User: The target is DNA ligase from Enterobacteriaceae: MEPIEQQLTELRTTLRHHEYLYHVMDAPEIPDAEYDRLMRELRELEAQRPDLITPDSPTQRVARRR

The starting nanobody, numbered sequentially along its chain, is: QVKLQESGGGLVQPGESLTLSCAVSVRLSSFQRLGWYRQAPGKQREMVASILLKTVTKYLDSVKGRFTVSRDNTKNTVKLQMNSLKPEDTAIYYCNAERFTDYDSYDYWGQGTQVTVSS

Modelled complex:
Amino acid sequence: MEPIEQQLTELRTTLRHHEYLYHVMDAPEIPDAEYDRLMRELRELEAQRPDLITPDSPTQRVARRR
Amino acid sequence: QVKLQESGGGLVQPGESLTLSCAVSVRLSSFQRLGWYRQAPGKQREMVASILLKTVTKYLDSVKGRFTVSRDNTKNTVKLQMNSLKPEDTAIYYCNAERFTDYDSYDYWGQGTQVTVSS
């Protein structure tokens, strides 16, 4: 596994976890600014390797109101 | 209480290497970001290297390829391997750790360790 694939997996897993905490549990564990920083990092890595973007990536979801 | 203690600084010649180490008094998994900053006299403190989460590393452009940041969860240490040192790398190097709660962020800093590369 390339290092970037490991980084993508970690960011996606972490972001999905925080989305669950926020939307399902109503119990966020990080500020919105940190969530946005993690999302920005994911977008940067995906821009470097567009071939590794997956349909279920947090960056590919349509934003919904809570 | 969280304590960070740097070690490994010193005086070296250009082209030599140093390894900085940062001992952390609590488990590294408590932090979302771990890293190293430096400050030279008369300059602003700048980020040198960081680890976001466990694997997402970033480096200052001028140190890319020469410096490597790593963490050892068993020893509760963060390390900075500095290769091919240049006089411009002369600075006080600080270990930094950041953690968040749902509403707050907390930054922790070591006291710093001097790295001097002779000109």

Advisor: All structures and outcomes here come from computation, with nothing measured by experiment.

User: What happens with R33Q/K54N in the nanobody?

Advisor: R33 in CDR1 sits near the target's like-charged R37, while K54 in CDR2 rests against target E10 and makes a backbone hydrogen bond with it. The design ranks far worse than the start, which remains the current lead. No reliable binding arrangement emerges, so contacts cannot explain why removing an apparent repulsion fails to pay off.

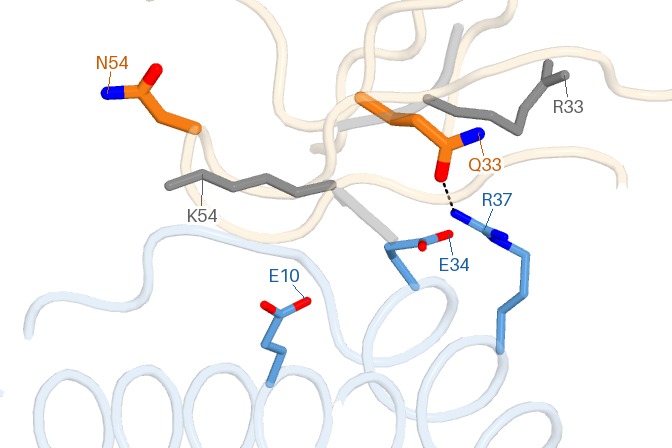
R33Q/K54N is shown near target E10, E34 and R37, with old side chains gray, new ones orange and target residues blue. Only one of the repeated predictions is pictured each time, with dashes for its possible hydrogen bonds; the text goes by what most predictions agree on, which may be fewer bonds.

User: How about L52I/T57L in CDR2?

Advisor: L52 lies against target L38 and E41, whereas T57 only grazes Q7. This pair is predicted to be very harmful, and the nanobody cannot be placed with confidence. Isoleucine branches closer to the backbone than leucine and may fit poorly, though T57L could also be responsible.

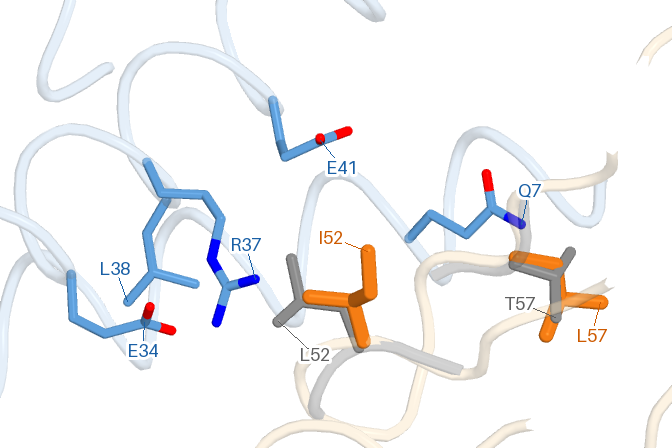
L52I/T57L is overlaid on the earlier pose near target Q7, L38 and E41.

User: And T55M/V56K/T101R?

Advisor: T55 touches target Q6 and hydrogen bonds with Q7 and E10. V56 contacts Q7 and L11, and T101 in CDR3 skims E29, I30 and P31. The design scores far below the current lead, with no dependable pose. Losing the threonine hydroxyl or putting a charge beside hydrophobic L11 could each be costly.

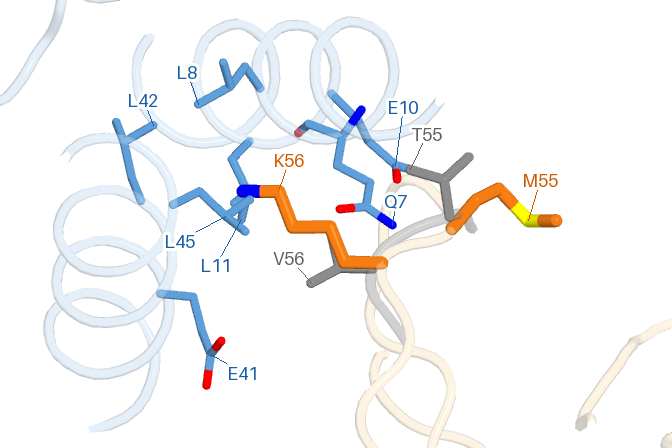
T55M/V56K is superimposed on the earlier pose beside target Q7, E10 and L11.

User: What does R33S/V56D/T101Y do?

Advisor: It replaces the arginine near target R37, the valine against Q7 and L11, and the threonine at the edge of the E29 to P31 loop. The result is expected to be a much weaker binder, and its placement is uncertain. A second charged replacement for V56 suggests that this spot prefers a nonpolar group, but the accompanying edits cloud the inference.

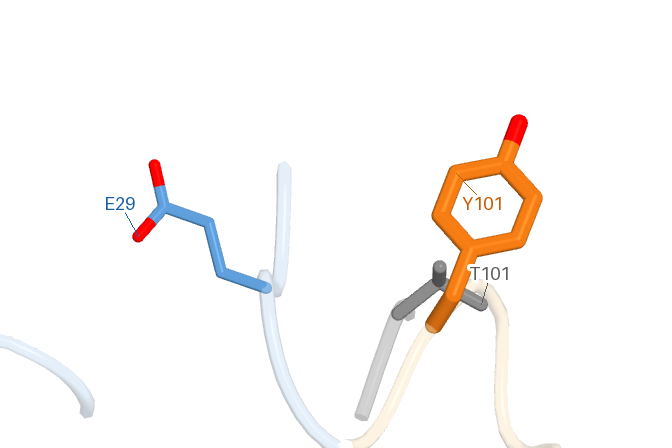
T101Y appears on the earlier pose next to target E29.

User: What about L53Y/K54H/V56W, all in CDR2?

Advisor: L53 nestles among target E10, L11, T14 and L38, with K54 against E10 and V56 against Q7 and L11. The combination is computed to be highly unfavorable and yields no trustworthy complex. Three rings may be too bulky for a loop lying so close to the target's helices.

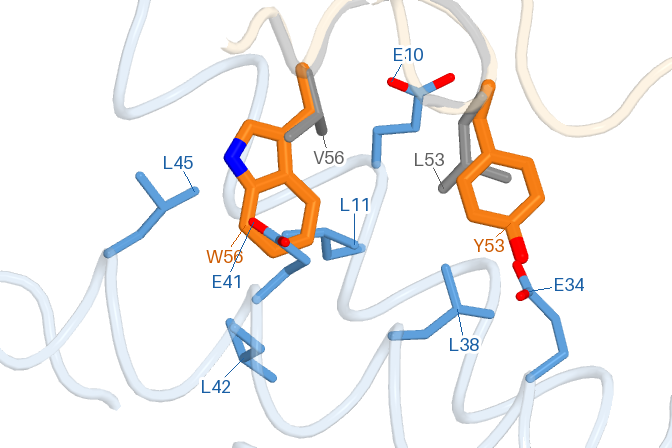
L53Y/V56W is laid over the earlier pose near target E10, L11, L38 and E41.

User: How does F100N/D102R in CDR3 fare?

Advisor: F100 leans on target P31 and E34, and D102 on E29. This design ranks better and becomes the current lead. N100 keeps both of phenylalanine's partners and adds I30, while R102 lies against P28. Replacing a negative side chain near acidic E29 with a positive one plausibly helps, although neither edit is tested alone.

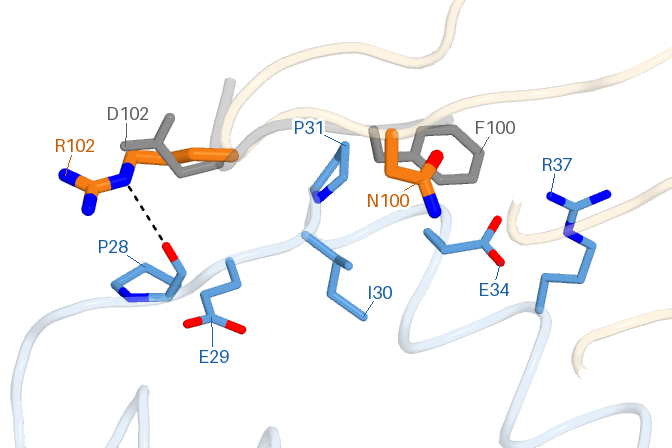
F100N/D102R is shown with target P28, E29, I30, P31 and E34.

User: From there, what does T57N/E98R/S105Y give?

Advisor: E98 in CDR3 forms a salt bridge with target R37, though it also sits near negatively charged E34. T57 and S105 only brush Q7 and P31, respectively. The design scores far below the current lead and has no convincing pose. Reversing the charge at 98 probably turns attraction to R37 into repulsion.

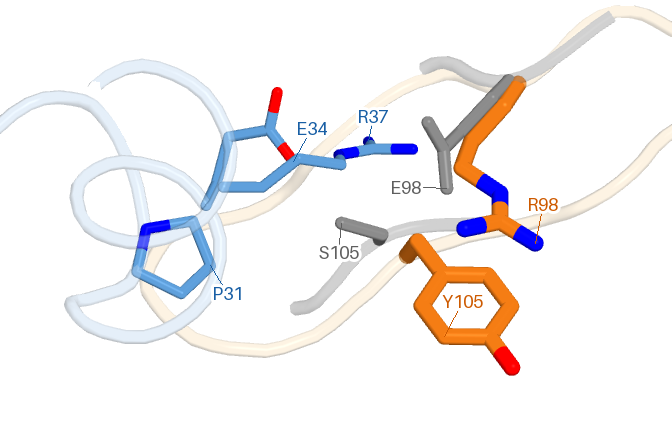
E98R/S105Y is overlaid on the earlier pose beside target P31, E34 and R37.

User: And E98R/R102D?

Advisor: E98 pairs with target R37 near E34, and R102 touches P28. These edits are predicted to be very harmful, leaving the binding geometry unresolved. Since the starting design accommodates D102, suspicion again falls on the lost salt bridge, though giving up R102 may add to the cost.

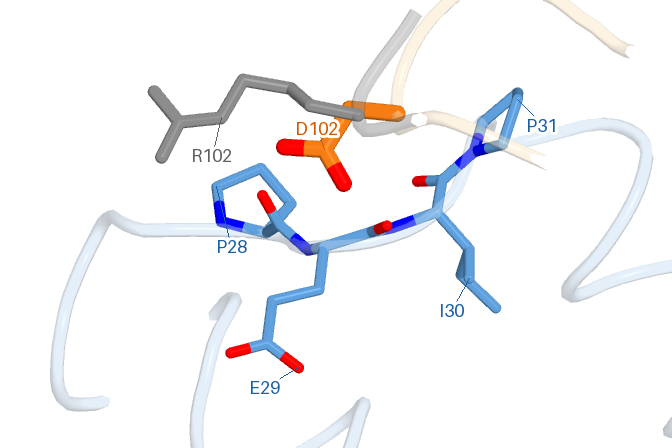
R102D is placed on the earlier pose alongside target P28 to P31.

User: What comes of V56L/T101G?

Advisor: V56 sits against target Q7 and L11, while T101 hardly reaches E29, I30 and P31. The design ranks worse, so the current lead stays. L56 keeps valine's contacts and adds E10, and G101 remains peripheral, but binder K58 no longer rests against target E41. The larger leucine may shift CDR2, or glycine may loosen CDR3.

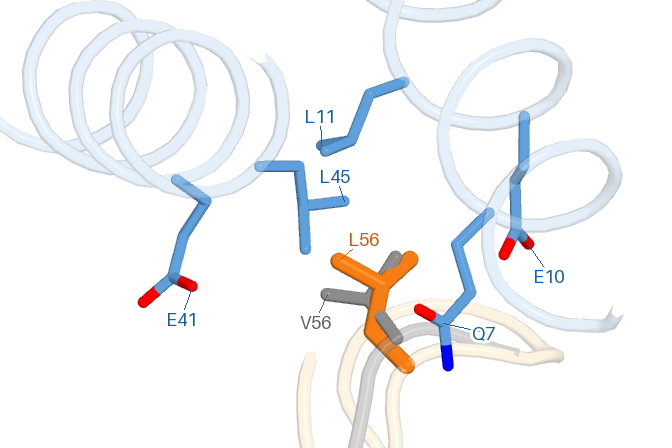
V56L is shown among target Q7, E10, L11, E41 and L45.

User: How about R33W/K54Q/N100F?

Advisor: R33 faces target R37, K54 contacts E10, and N100 touches I30, P31 and E34. This design is expected to be a stronger binder and takes over as the current lead. W33 hydrogen bonds to E34 and lies against R37 and E41. Q54 preserves the backbone bond to E10, the restored F100 meets P31 and E34, and binder E98 is no longer close to E34's like charge. Trading repulsion for a broad ring with a hydrogen bond donor is a likely benefit at 33, but the gain belongs to the three edits together.

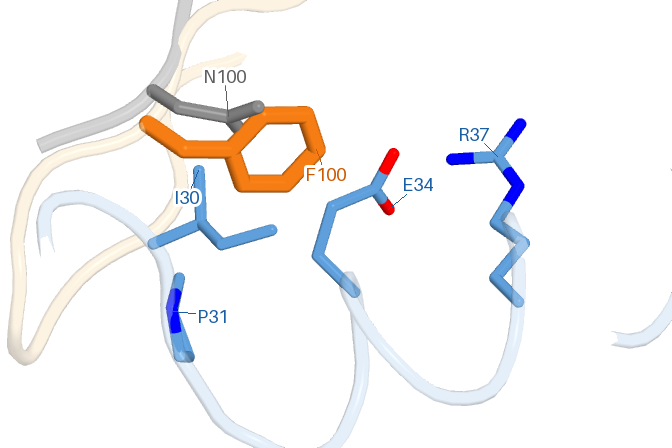
N100F is shown beside target I30, P31, E34 and R37.

User: What is the effect of W33R/K58S?

Advisor: W33 engages target E34, R37 and E41, and K58 in CDR2 forms salt bridges with E41 and E44. The pair is computed to be strongly unfavorable, with no reliable pose. It probably brings back the repulsion with R37 while removing the charge that complements both glutamates.

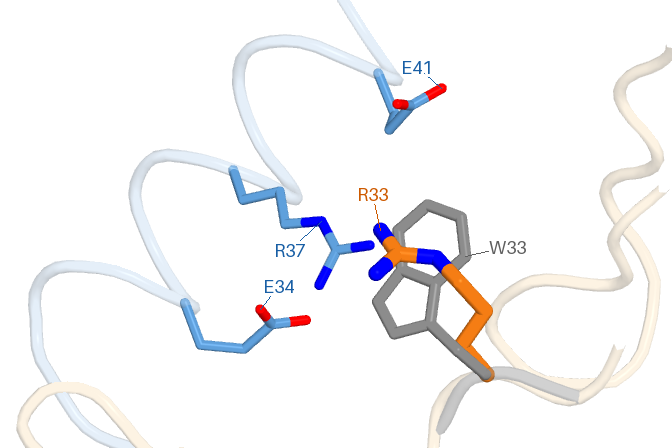
W33R is superimposed on the earlier pose near target E34, R37 and E41.

User: And Q32I/Y103L?

Advisor: Q32 in CDR1 hydrogen bonds to target E34, while Y103 in CDR3 just grazes P31. The design scores above the current lead and replaces it. I32 makes only glancing contact with I30, E34 and L38, and L103 stays marginal at P31. Elsewhere, binder L53 gains contact with target L11. A subtly better hydrophobic fit may outweigh the lost hydrogen bond, but the edited residues' own contacts explain little.

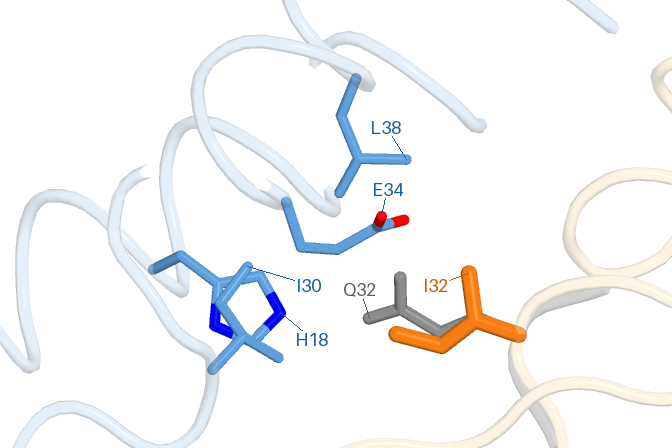
Q32I is shown with target H18, I30, E34 and L38.

User: What does T57V/L103G do?

Advisor: Both residues are on the fringe, T57 by target Q7 and L103 by P31. The edits are predicted to be harmful and are not kept. V57 still only brushes Q7. G103 forms a hydrogen bond between its backbone and that of target E29, but binder R102 loses its contact with P28. That loss, or glycine's flexibility, may cost more than the new bond returns.

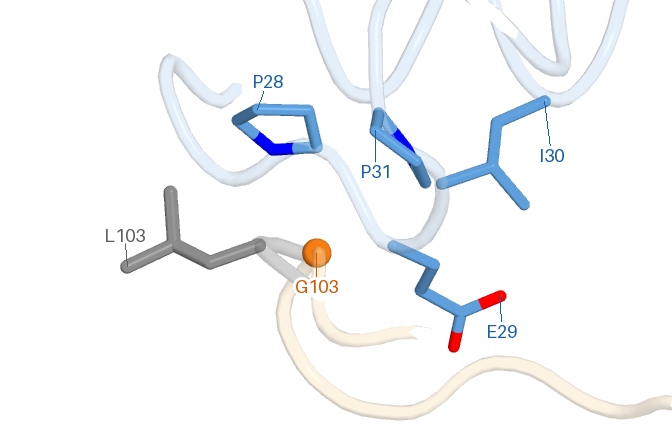
L103G is shown next to target P28, E29, I30 and P31.

User: How does L52F/T55Y fare?

Advisor: L52 now fits against target L11, L38 and E41. T55 touches Q6 and E10, with backbone hydrogen bonds to Q7 and E10 and a further bond to E10. This design ranks far worse than the current lead and cannot be positioned reliably. The aromatic rings probably crowd the helices, and tyrosine is unlikely to put its hydroxyl where threonine does.

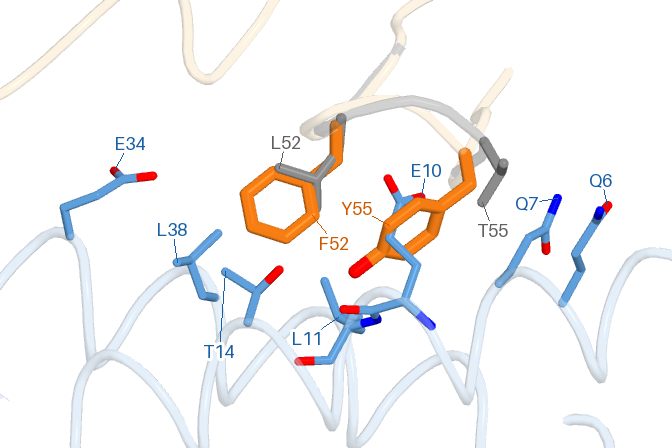
L52F/T55Y is laid over the earlier pose near target Q6, Q7, E10, L11 and L38.

User: What about W33H/F100H?

Advisor: W33 bonds to target E34 and covers R37 and E41, while F100 rests on I30, P31 and E34. The design is expected to be a much weaker binder than the current lead. H33 retains only R37, and H100 loses I30 but keeps P31 and E34, adding a hydrogen bond to the latter. Binder I32 also settles against E34 and L38, and binder L53 against L38. These gains apparently cannot replace the surface that the larger rings cover.

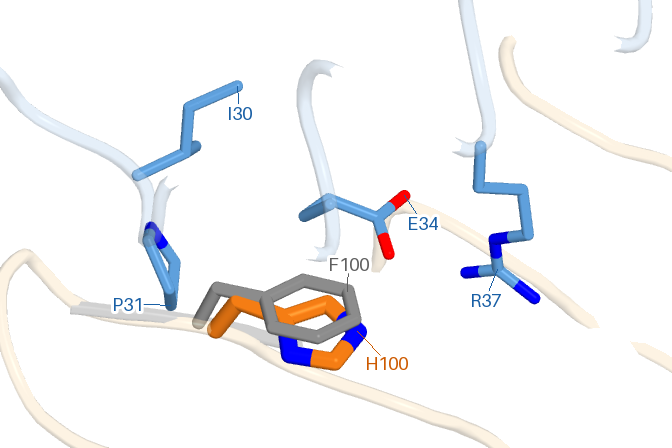
F100H is shown beside target I30, P31, E34 and R37.

User: And W33R/Q54N/R102D?

Advisor: W33 spans target E34, R37 and E41, Q54 touches E10 and makes a backbone bond with it, and R102 meets P28. The set is computed to be highly unfavorable and gives no credible pose. Undoing two retained edits may account for some of this. However, the start accommodates both R33 and D102, and both designs with N54 lack a clear pose, so asparagine is also suspect.

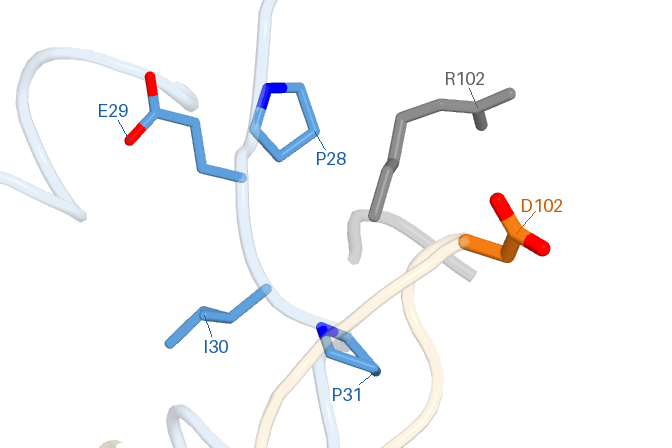
R102D is overlaid on the earlier pose by target P28 to P31.

User: Which design is best overall?

Advisor: The one carrying Q32I/R33W/K54Q/D102R/Y103L, which ranks far better than the start and has a confidently predicted interface: QVKLQESGGGLVQPGESLTLSCAVSVRLSSFIWLGWYRQAPGKQREMVASILLQTVTKYLDSVKGRFTVSRDNTKNTVKLQMNSLKPEDTAIYYCNAERFTRLDSYDYWGQGTQVTVSS

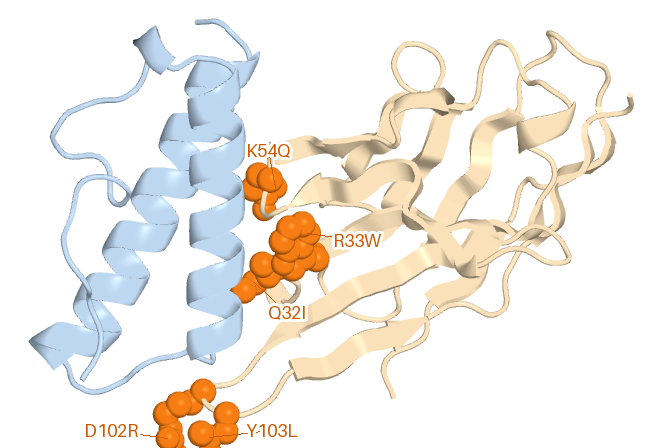
The whole final complex is shown with the target pale blue, the binder pale orange and side chains that differ from the start as orange spheres.

User: What does this target want from a binder?

Advisor: The predictions favor a CDR2 that fits closely against the target's helices. Aliphatic L52, L53 and V56 cover the patch around target L11 and L38, small polar T55 hydrogen bonds with Q7 and E10, and Q54 keeps a backbone bond to E10. Charges are best matched, with positive K58 facing target E41 and E44, and negative E98 facing R37.

They also favor large aromatics outside CDR2, with W33 across target E34, R37 and E41, and F100 on I30, P31 and E34, although asparagine at 100 also appears in an improved design. R102 suits the loop at target P28, and aliphatic I32 and L103 suit the rim.

Because the edits come in groups, these individual preferences are inferences. With that limit, the predictions argue against rings in CDR2, charge at 56, asparagine at 54, glycine at 101 or 103, histidines replacing the aromatics at 33 and 100, and breaking the salt bridges at 58 or 98.